Sequence variants of a minibinder against thioredoxin

The target is thioredoxin: MAHEITDETLDEILANNSVVIIDFWAEWCGPCRMVAPVIAELAETYKGKAFIGSINVDENPDSPSKFMIRNIPTILYFKDGKLVDKVVGAMPKATFQTKLDALL

The starting minibinder, of 83 residues, is: MSRKEKKRVVESYYNRLMYLYEKKGKDSPEFKDLARKGLLELAPLVPKHFAQFIIFYNALKAGEPNVHEGIFKLMRKVIKELN

A model of the two together, with the target as the first chain:
Amino acid sequence: MAHEITDETLDEILANNSVVIIDFWAEWCGPCRMVAPVIAELAETYKGKAFIGSINVDENPDSPSKFMIRNIPTILYFKDGKLVDKVVGAMPKATFQTKLDALL
Amino acid sequence: MSRKEKKRVVESYYNRLMYLYEKKGKDSPEFKDLARKGLLELAPLVPKHFAQFIIFYNALKAGEPNVHEGIFKLMRKVIKELN
Repeated sequence: MAHEITDETLDEILANNSVVIIDFWAEWCGPCRMVAPVIAELAETYKGKAFIGSINVDENPDSPSKFMIRNIPTILYFKDGKLVDKVVGAMPKATFQTKLDALL
Repeated sequence: MSRKEKKRVVESYYNRLMYLYEKKGKDSPEFKDLARKGLLELAPLVPKHFAQFIIFYNALKAGEPNVHEGIFKLMRKVIKELN
């Protein structure tokens, strides 16, 4: 299951996990609903290897501003607290998984 | 611009958009045109929510059918915050 990440928990998550994947989404966003089950599947597959979660942009204004998110869905990849890769839009699972495997 | 002036601008867009939504619907050119104008004008006025306004603007341009739900919710939240 994808973890819920908030403006208040983001920094701790990035500090405590070497590989972090973040899906920026909203309930009204059709393509976000297509990506959500893929992210949830990856969260299960990579349990213990990567922290995979999501940020609801309607409830968390600071995180999208911090990373200059202008479109959703956007998936950000972090290694050792640093932003290292990004996917904008709905993509096949393999796109997300290939980028994740490169960080492990 | 003062907090009071910002609140009046947000309220004006909110009330005008609610009126158009009720009378013409979310898919009408009138609603969409006013919503796009409002989102761009409000983004720099309310910097805390800048990204949210821009995300909504881009979602409207992309044809997302239900973005209006988020727009109204955000405007109500901002009006409350500017009290």

All structures here are predicted, and every effect on binding is computed from those models rather than measured.

1. The first candidate carries I55M in helix 3 of the binder, where Ile55 rests against target Trp28, Val57, Ile69, Arg70 and Ile72. Computed binding goes down sharply, and the starting design remains the parent sequence, the best so far, on which further edits are made. Methionine keeps only target Val57 and Arg70, and binder Gln52 loses its hydrogen bonds to the target backbone. A flexible, unbranched chain probably fills this largely nonpolar site less well than isoleucine.

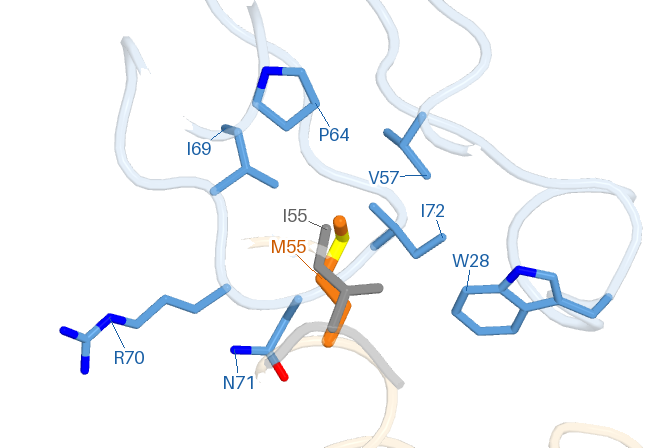
The I55M edit, with the old side chain in gray, the new one in orange, and target residues including Trp28, Val57, Ile69, Arg70 and Ile72 in blue. Each close-up shows one of several predicted models, with close polar atoms joined by dashes; the text counts only contacts that most of the models share.

2. E64W replaces a binder loop glutamate that hydrogen-bonds to the backbone of target Gly30. Computed binding is essentially unchanged, and the edit is not kept. Tryptophan lies against target Trp28, Cys29, Pro31 and Ile72, while the backbone of binder Ala51 gains a hydrogen bond to target Ser65. The added contacts may roughly offset the lost bond.

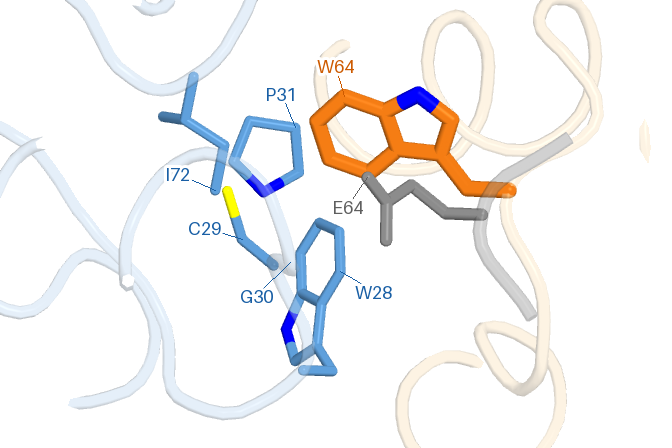
E64W beside target Trp28, Cys29, Gly30, Pro31 and Ile72.

3. I55L exchanges binder Ile55, seated between target Trp28, Val57 and the loop around Arg70, for its isomer leucine. Computed binding goes far down, so the parent sequence stands. The candidate has no reliably predicted placement, and its contacts cannot be read. Since the two residues match in size and are similarly hydrophobic, the site appears sensitive to where the side chain branches.

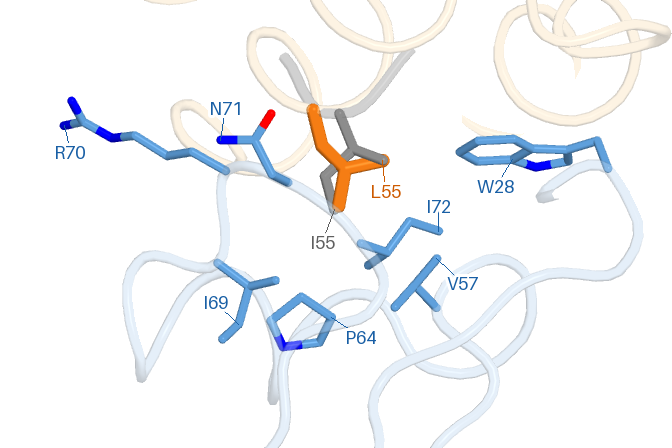
I55L among target residues including Trp28, Val57, Ile69, Arg70 and Ile72.

4. N58D puts a negative charge in helix 3, where binder Asn58 hydrogen-bonds to the backbone of target Arg70 and touches target Asn71. Computed binding goes down steeply, and the edit is dropped. Aspartate forms a salt bridge with Arg70 but gives up the original contacts. Its carboxylate cannot donate a hydrogen bond as the amide can, and an ion pair on so short a side chain seems a poor exchange.

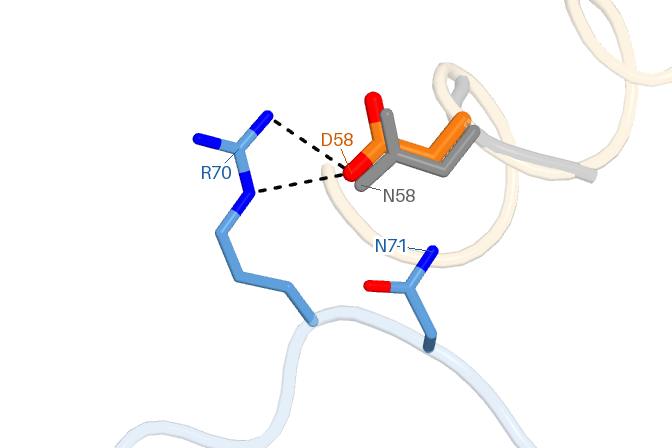
N58D with target Arg70 and Asn71.

5. Q52K/I55L alters two helix 3 residues. Binder Gln52 hydrogen-bonds to the backbone of target Val57 and Asp58 and leans on target Pro61, while binder Ile55 fills the adjoining nonpolar site. Computed binding goes down by a wide margin, and neither edit is retained. The modelled arrangement is too uncertain to assign contacts. I55L alone already causes a large loss, so this pair says little about the lysine.

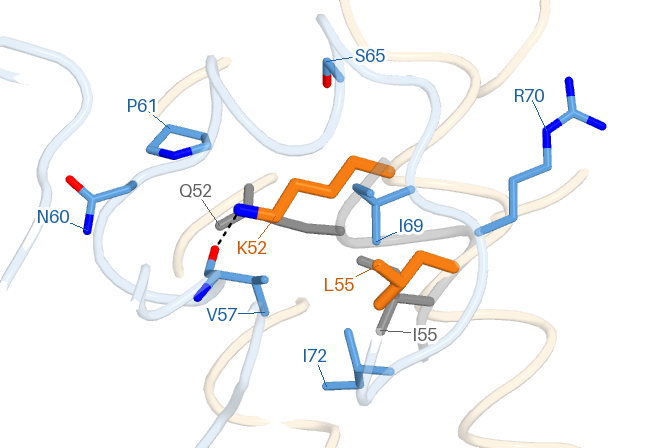
Q52K/I55L with target residues including Val57, Pro61, Ile69, Arg70 and Ile72.

6. Q52K alone replaces the glutamine that bonds to the backbone of target Val57 and Asp58. Computed binding again goes far down, leaving the parent sequence as it is. Lysine engages only target Asp58, through packing, a backbone hydrogen bond and a salt bridge. The new charge pair apparently cannot make up for the lost hold on target Val57 and Pro61.

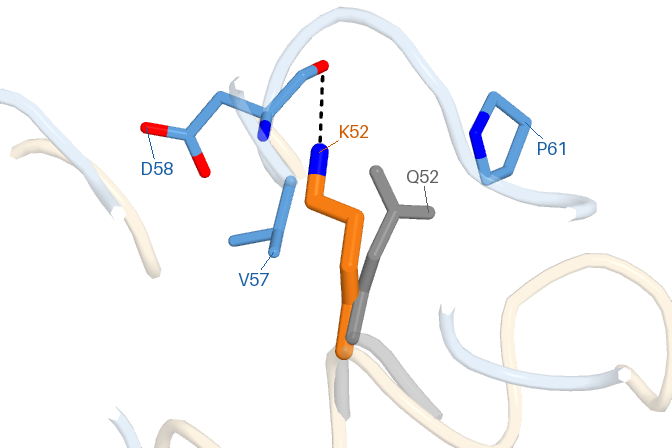
Q52K next to target Val57, Asp58 and Pro61.

7. N58E/K61E changes binder Asn58, which contacts target Arg70 and Asn71, and binder Lys61, a helix 3 residue with no consistent target partner. Computed binding goes up, and this candidate becomes the parent sequence. Binder Glu58 lies along Arg70 and forms a salt bridge with it, Glu61 finds no consistent partner either, and binder Glu64 gains contact with target Trp28. Glutamate may reach the arginine more comfortably than aspartate does, but the charge reversal at position 61 could also contribute, and the two effects cannot be separated.

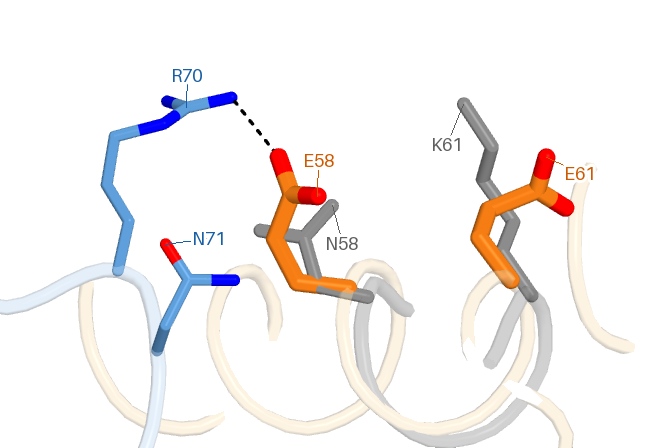
N58E/K61E with target Arg70 and Asn71.

8. H49L/E64Q edits two binder loop residues: His49 touches target Pro61, and Glu64 contacts target Trp28 and Cys29 while bonding to the Gly30 backbone. Computed binding goes down markedly, and the pair is set aside. Leucine still meets Pro61, glutamine touches only target Pro31, and the salt bridge from binder Lys73 to target Glu59 disappears. Either edit could be responsible, as both remove polar character or charge from interface positions.

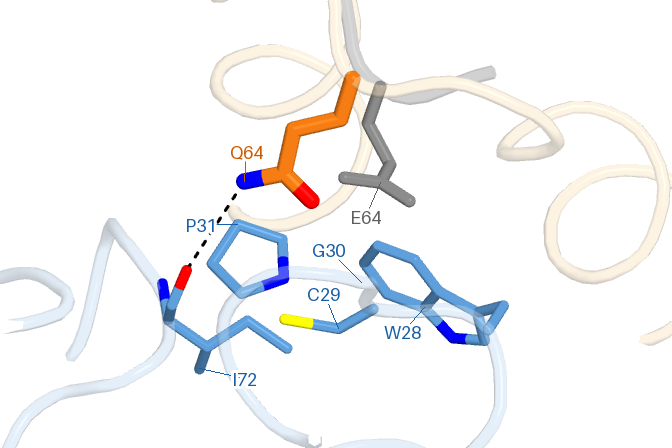
The E64Q edit with target Trp28, Cys29, Gly30, Pro31 and Ile72.

9. E64F substitutes an aromatic ring for the binder glutamate that contacts target Trp28, Cys29 and Gly30. Computed binding holds about level, and the parent sequence keeps Glu64. Phenylalanine covers target Trp28, Cys29 and Pro31, but the Gly30 hydrogen bond and the salt bridge from binder Lys73 to target Glu59 are absent. As with tryptophan, aromatic packing seems to compensate for lost polar contacts without surpassing them.

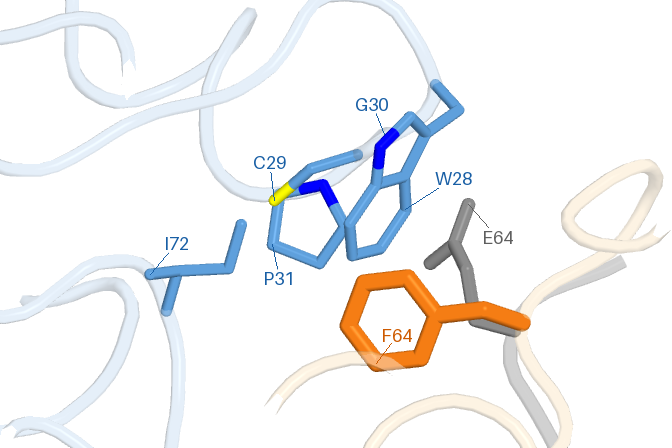
E64F beside target Trp28, Cys29, Gly30, Pro31 and Ile72.

10. Q52I places a nonpolar side chain where binder Gln52 touches target Pro61 and bonds to the backbone of target Val57 and Asp58. Computed binding goes down heavily, and the edit is discarded. Isoleucine contacts only Val57, and binder Glu58 stops packing against target Arg70. Together with Q52K, this suggests that the exposed backbone of the target loop suits an amide, which can both donate and accept hydrogen bonds.

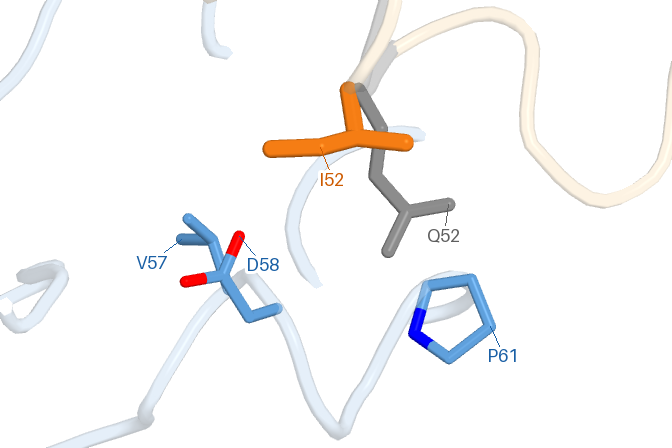
Q52I next to target Val57, Asp58 and Pro61.

11. H49F swaps the binder loop histidine that rests on target Pro61 for phenylalanine. Computed binding goes far down, and His49 stays. The new ring still meets Pro61, and binder Lys77 gains a hydrogen bond to the backbone of target Asp58, but binder Glu64 loses its packing against target Trp28 and Cys29. These distant changes suggest a shift in how the binder sits, although the local contact does not explain the preference for histidine.

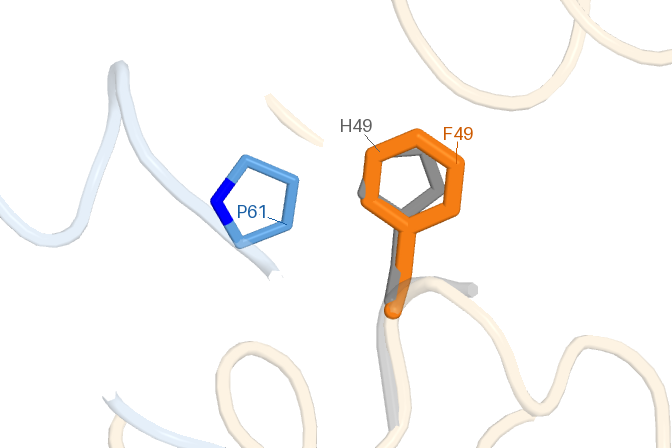
H49F with target Pro61.

12. K77L replaces a lysine in binder helix 4 that only grazes target Asp58. Computed binding shows no clear change, and the edit is not carried forward. Leucine makes no persistent contact with the target. In this parent sequence, the position probably lies too near the rim of the interface for the lost charge to matter much.

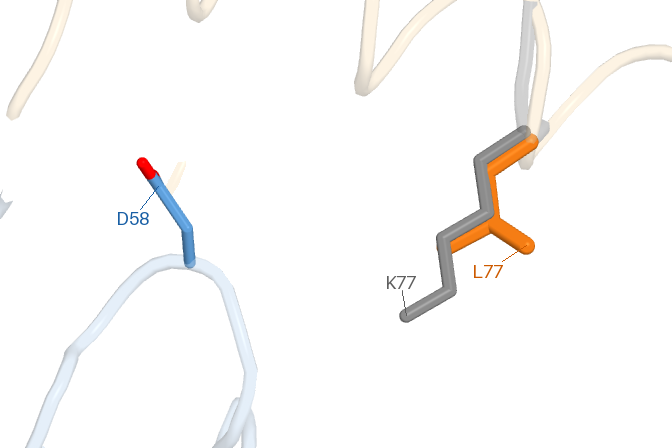
K77L with target Asp58.

13. G70I/K73R changes two helix 4 residues: binder Gly70, in marginal contact with target Trp28, and binder Lys73, which forms a salt bridge with target Glu59. Computed binding goes down sharply, and the parent sequence is retained. Isoleucine now packs against Trp28 while binder Val67 no longer does, and arginine merely brushes target Asp58. Crowding at the tryptophan and loss of the salt bridge are both plausible causes, though E64F loses the same bridge at no net cost.

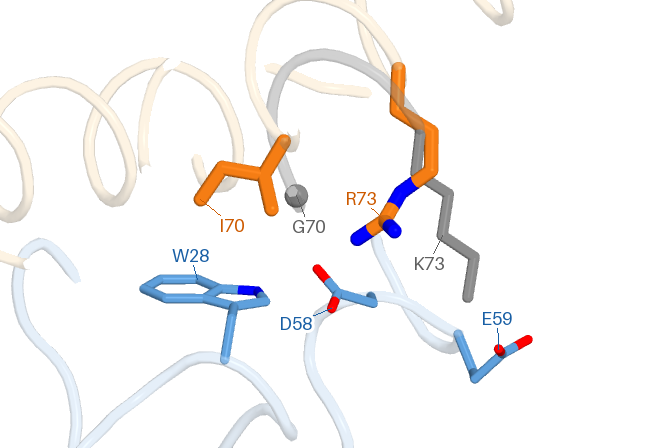
G70I/K73R with target Trp28, Asp58 and Glu59.

14. E69I puts isoleucine in place of binder Glu69, a helix 4 residue that scarcely reaches target Trp28. Computed binding goes up, and the edit joins N58E/K61E in the parent sequence. The isoleucine has no stable target contact, so the contacts do not explain the gain. Removing a charge near the nonpolar surface around Trp28 is one possible reason.

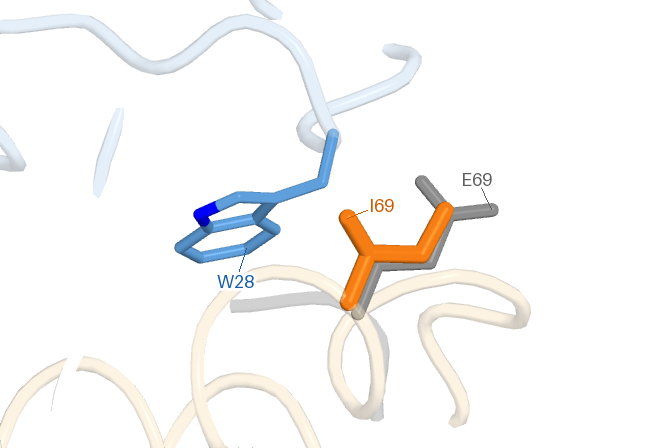
E69I with target Trp28.

15. F56I replaces the helix 3 phenylalanine that lies against target Trp28 with a smaller, branched residue. Computed binding goes up, making this candidate the parent sequence. Binder Ile56 keeps the Trp28 contact and binder Ile69 now joins it, while binder Lys73 packs against target Asp58 and binder Lys77 bonds to that residue's backbone. Binder Ile55 loses its packing with Trp28, as does binder Glu58 with target Arg70. The smaller side chain may let helix 4 settle closer to the target, outweighing those losses.

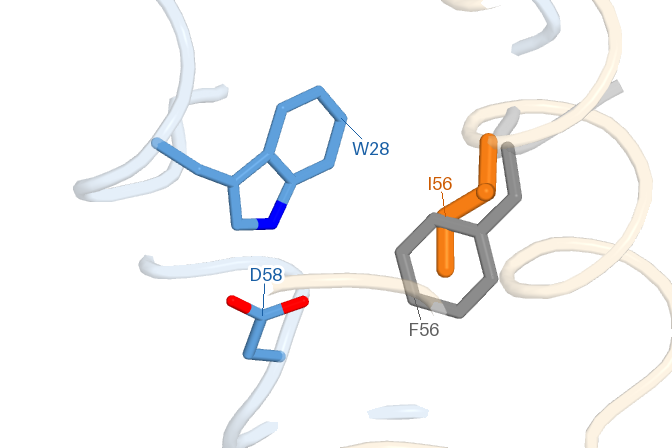
F56I with target Trp28 and Asp58.

16. I55E introduces a charge at binder Ile55, which now contacts target Val57, Ile69, Arg70 and Ile72. Computed binding goes down steeply, and the edit is rejected. The prediction offers no dependable binding arrangement from which to read contacts. Burying a carboxylate among nonpolar side chains is likely to be costly, even with Arg70 nearby, and the shape of isoleucine is lost as well.

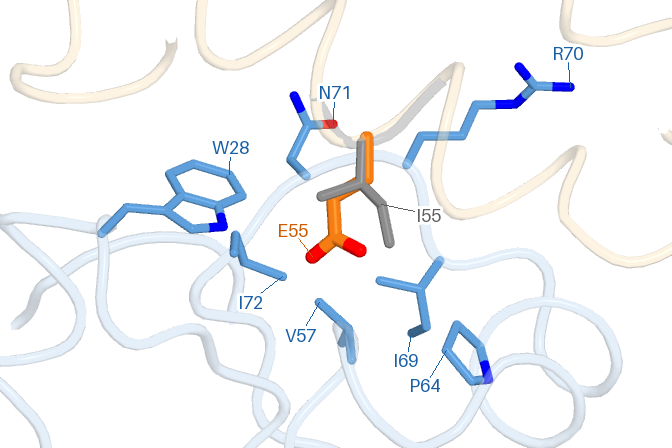
I55E laid onto the pose of the parent sequence, with target residues including Val57, Ile69, Arg70 and Ile72.

17. G70V adds a side chain at binder Gly70, which lies just within reach of target Trp28. Computed binding goes down, and glycine is kept. Valine packs against Trp28, but binder Val67 and Ile69 lose that contact and binder His49 leaves target Pro61. Binder Ile55 regains Trp28 and binder Glu58 touches target Asn71, apparently without compensating. As in the candidate containing G70I, bulk here seems to displace neighbors from the tryptophan.

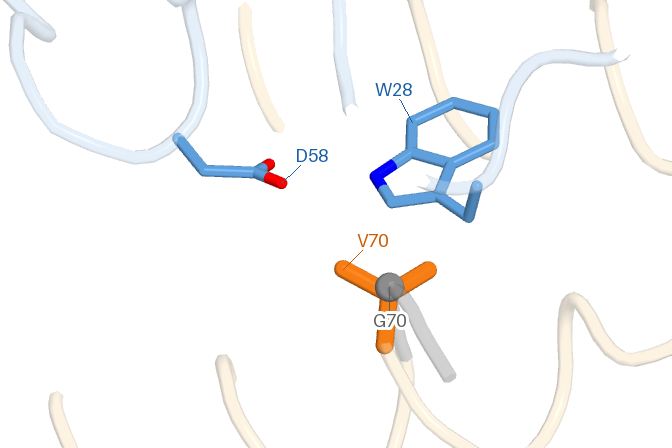
G70V with target Trp28 and Asp58.

The best design overall is candidate 15, which carries F56I/N58E/K61E/E69I. Its computed binding is far above that of the starting design, and its interface is predicted with confidence.

Its sequence is: MSRKEKKRVVESYYNRLMYLYEKKGKDSPEFKDLARKGLLELAPLVPKHFAQFIIIYEALEAGEPNVHIGIFKLMRKVIKELN

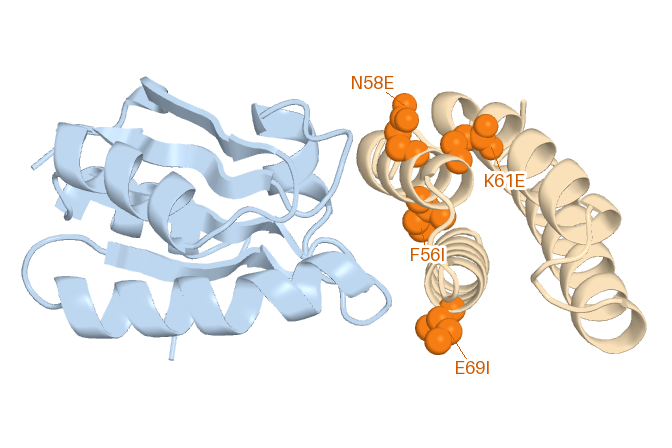
The whole final complex, with the target in pale blue, the binder in pale orange and the side chains that differ from the start as orange spheres.

Against thioredoxin, the predictions favor a binder anchored by Ile55 and Gln52 of helix 3. Isoleucine fits the site formed by target Val57, Ile69, Arg70 and Ile72, where methionine, leucine and glutamate all fare far worse. The glutamine amide bonds to the backbone of target Val57 and Asp58, and neither lysine nor isoleucine replaces it. Nearby, histidine is preferred at binder position 49, against target Pro61. Binder Ala51 meets target Pro64 and Ser65, and binder Ile54 meets target Arg70, though neither position is varied.

Around target Trp28, the models favor compact nonpolar side chains: binder Ile56, Ala59, Val67 and Ile69, with Gly70 leaving room. Binder Glu64 adds a hydrogen bond to the backbone of target Gly30, although aromatic residues do about as well there. Binder Lys73 and Lys77 face the acidic target residues Asp58 and Glu59 in the final model, but neither is shown to be essential. Glutamates at binder positions 58 and 61 are favored as a pair, even though neither is among the final model's steady contacts.

The predictions argue against reshaping or charging binder position 55, removing the amide at 52, and placing phenylalanine at 49, aspartate at 58 or a branched side chain at 70. A new salt bridge or packing contact does not by itself raise computed binding, particularly when it displaces interactions already in place.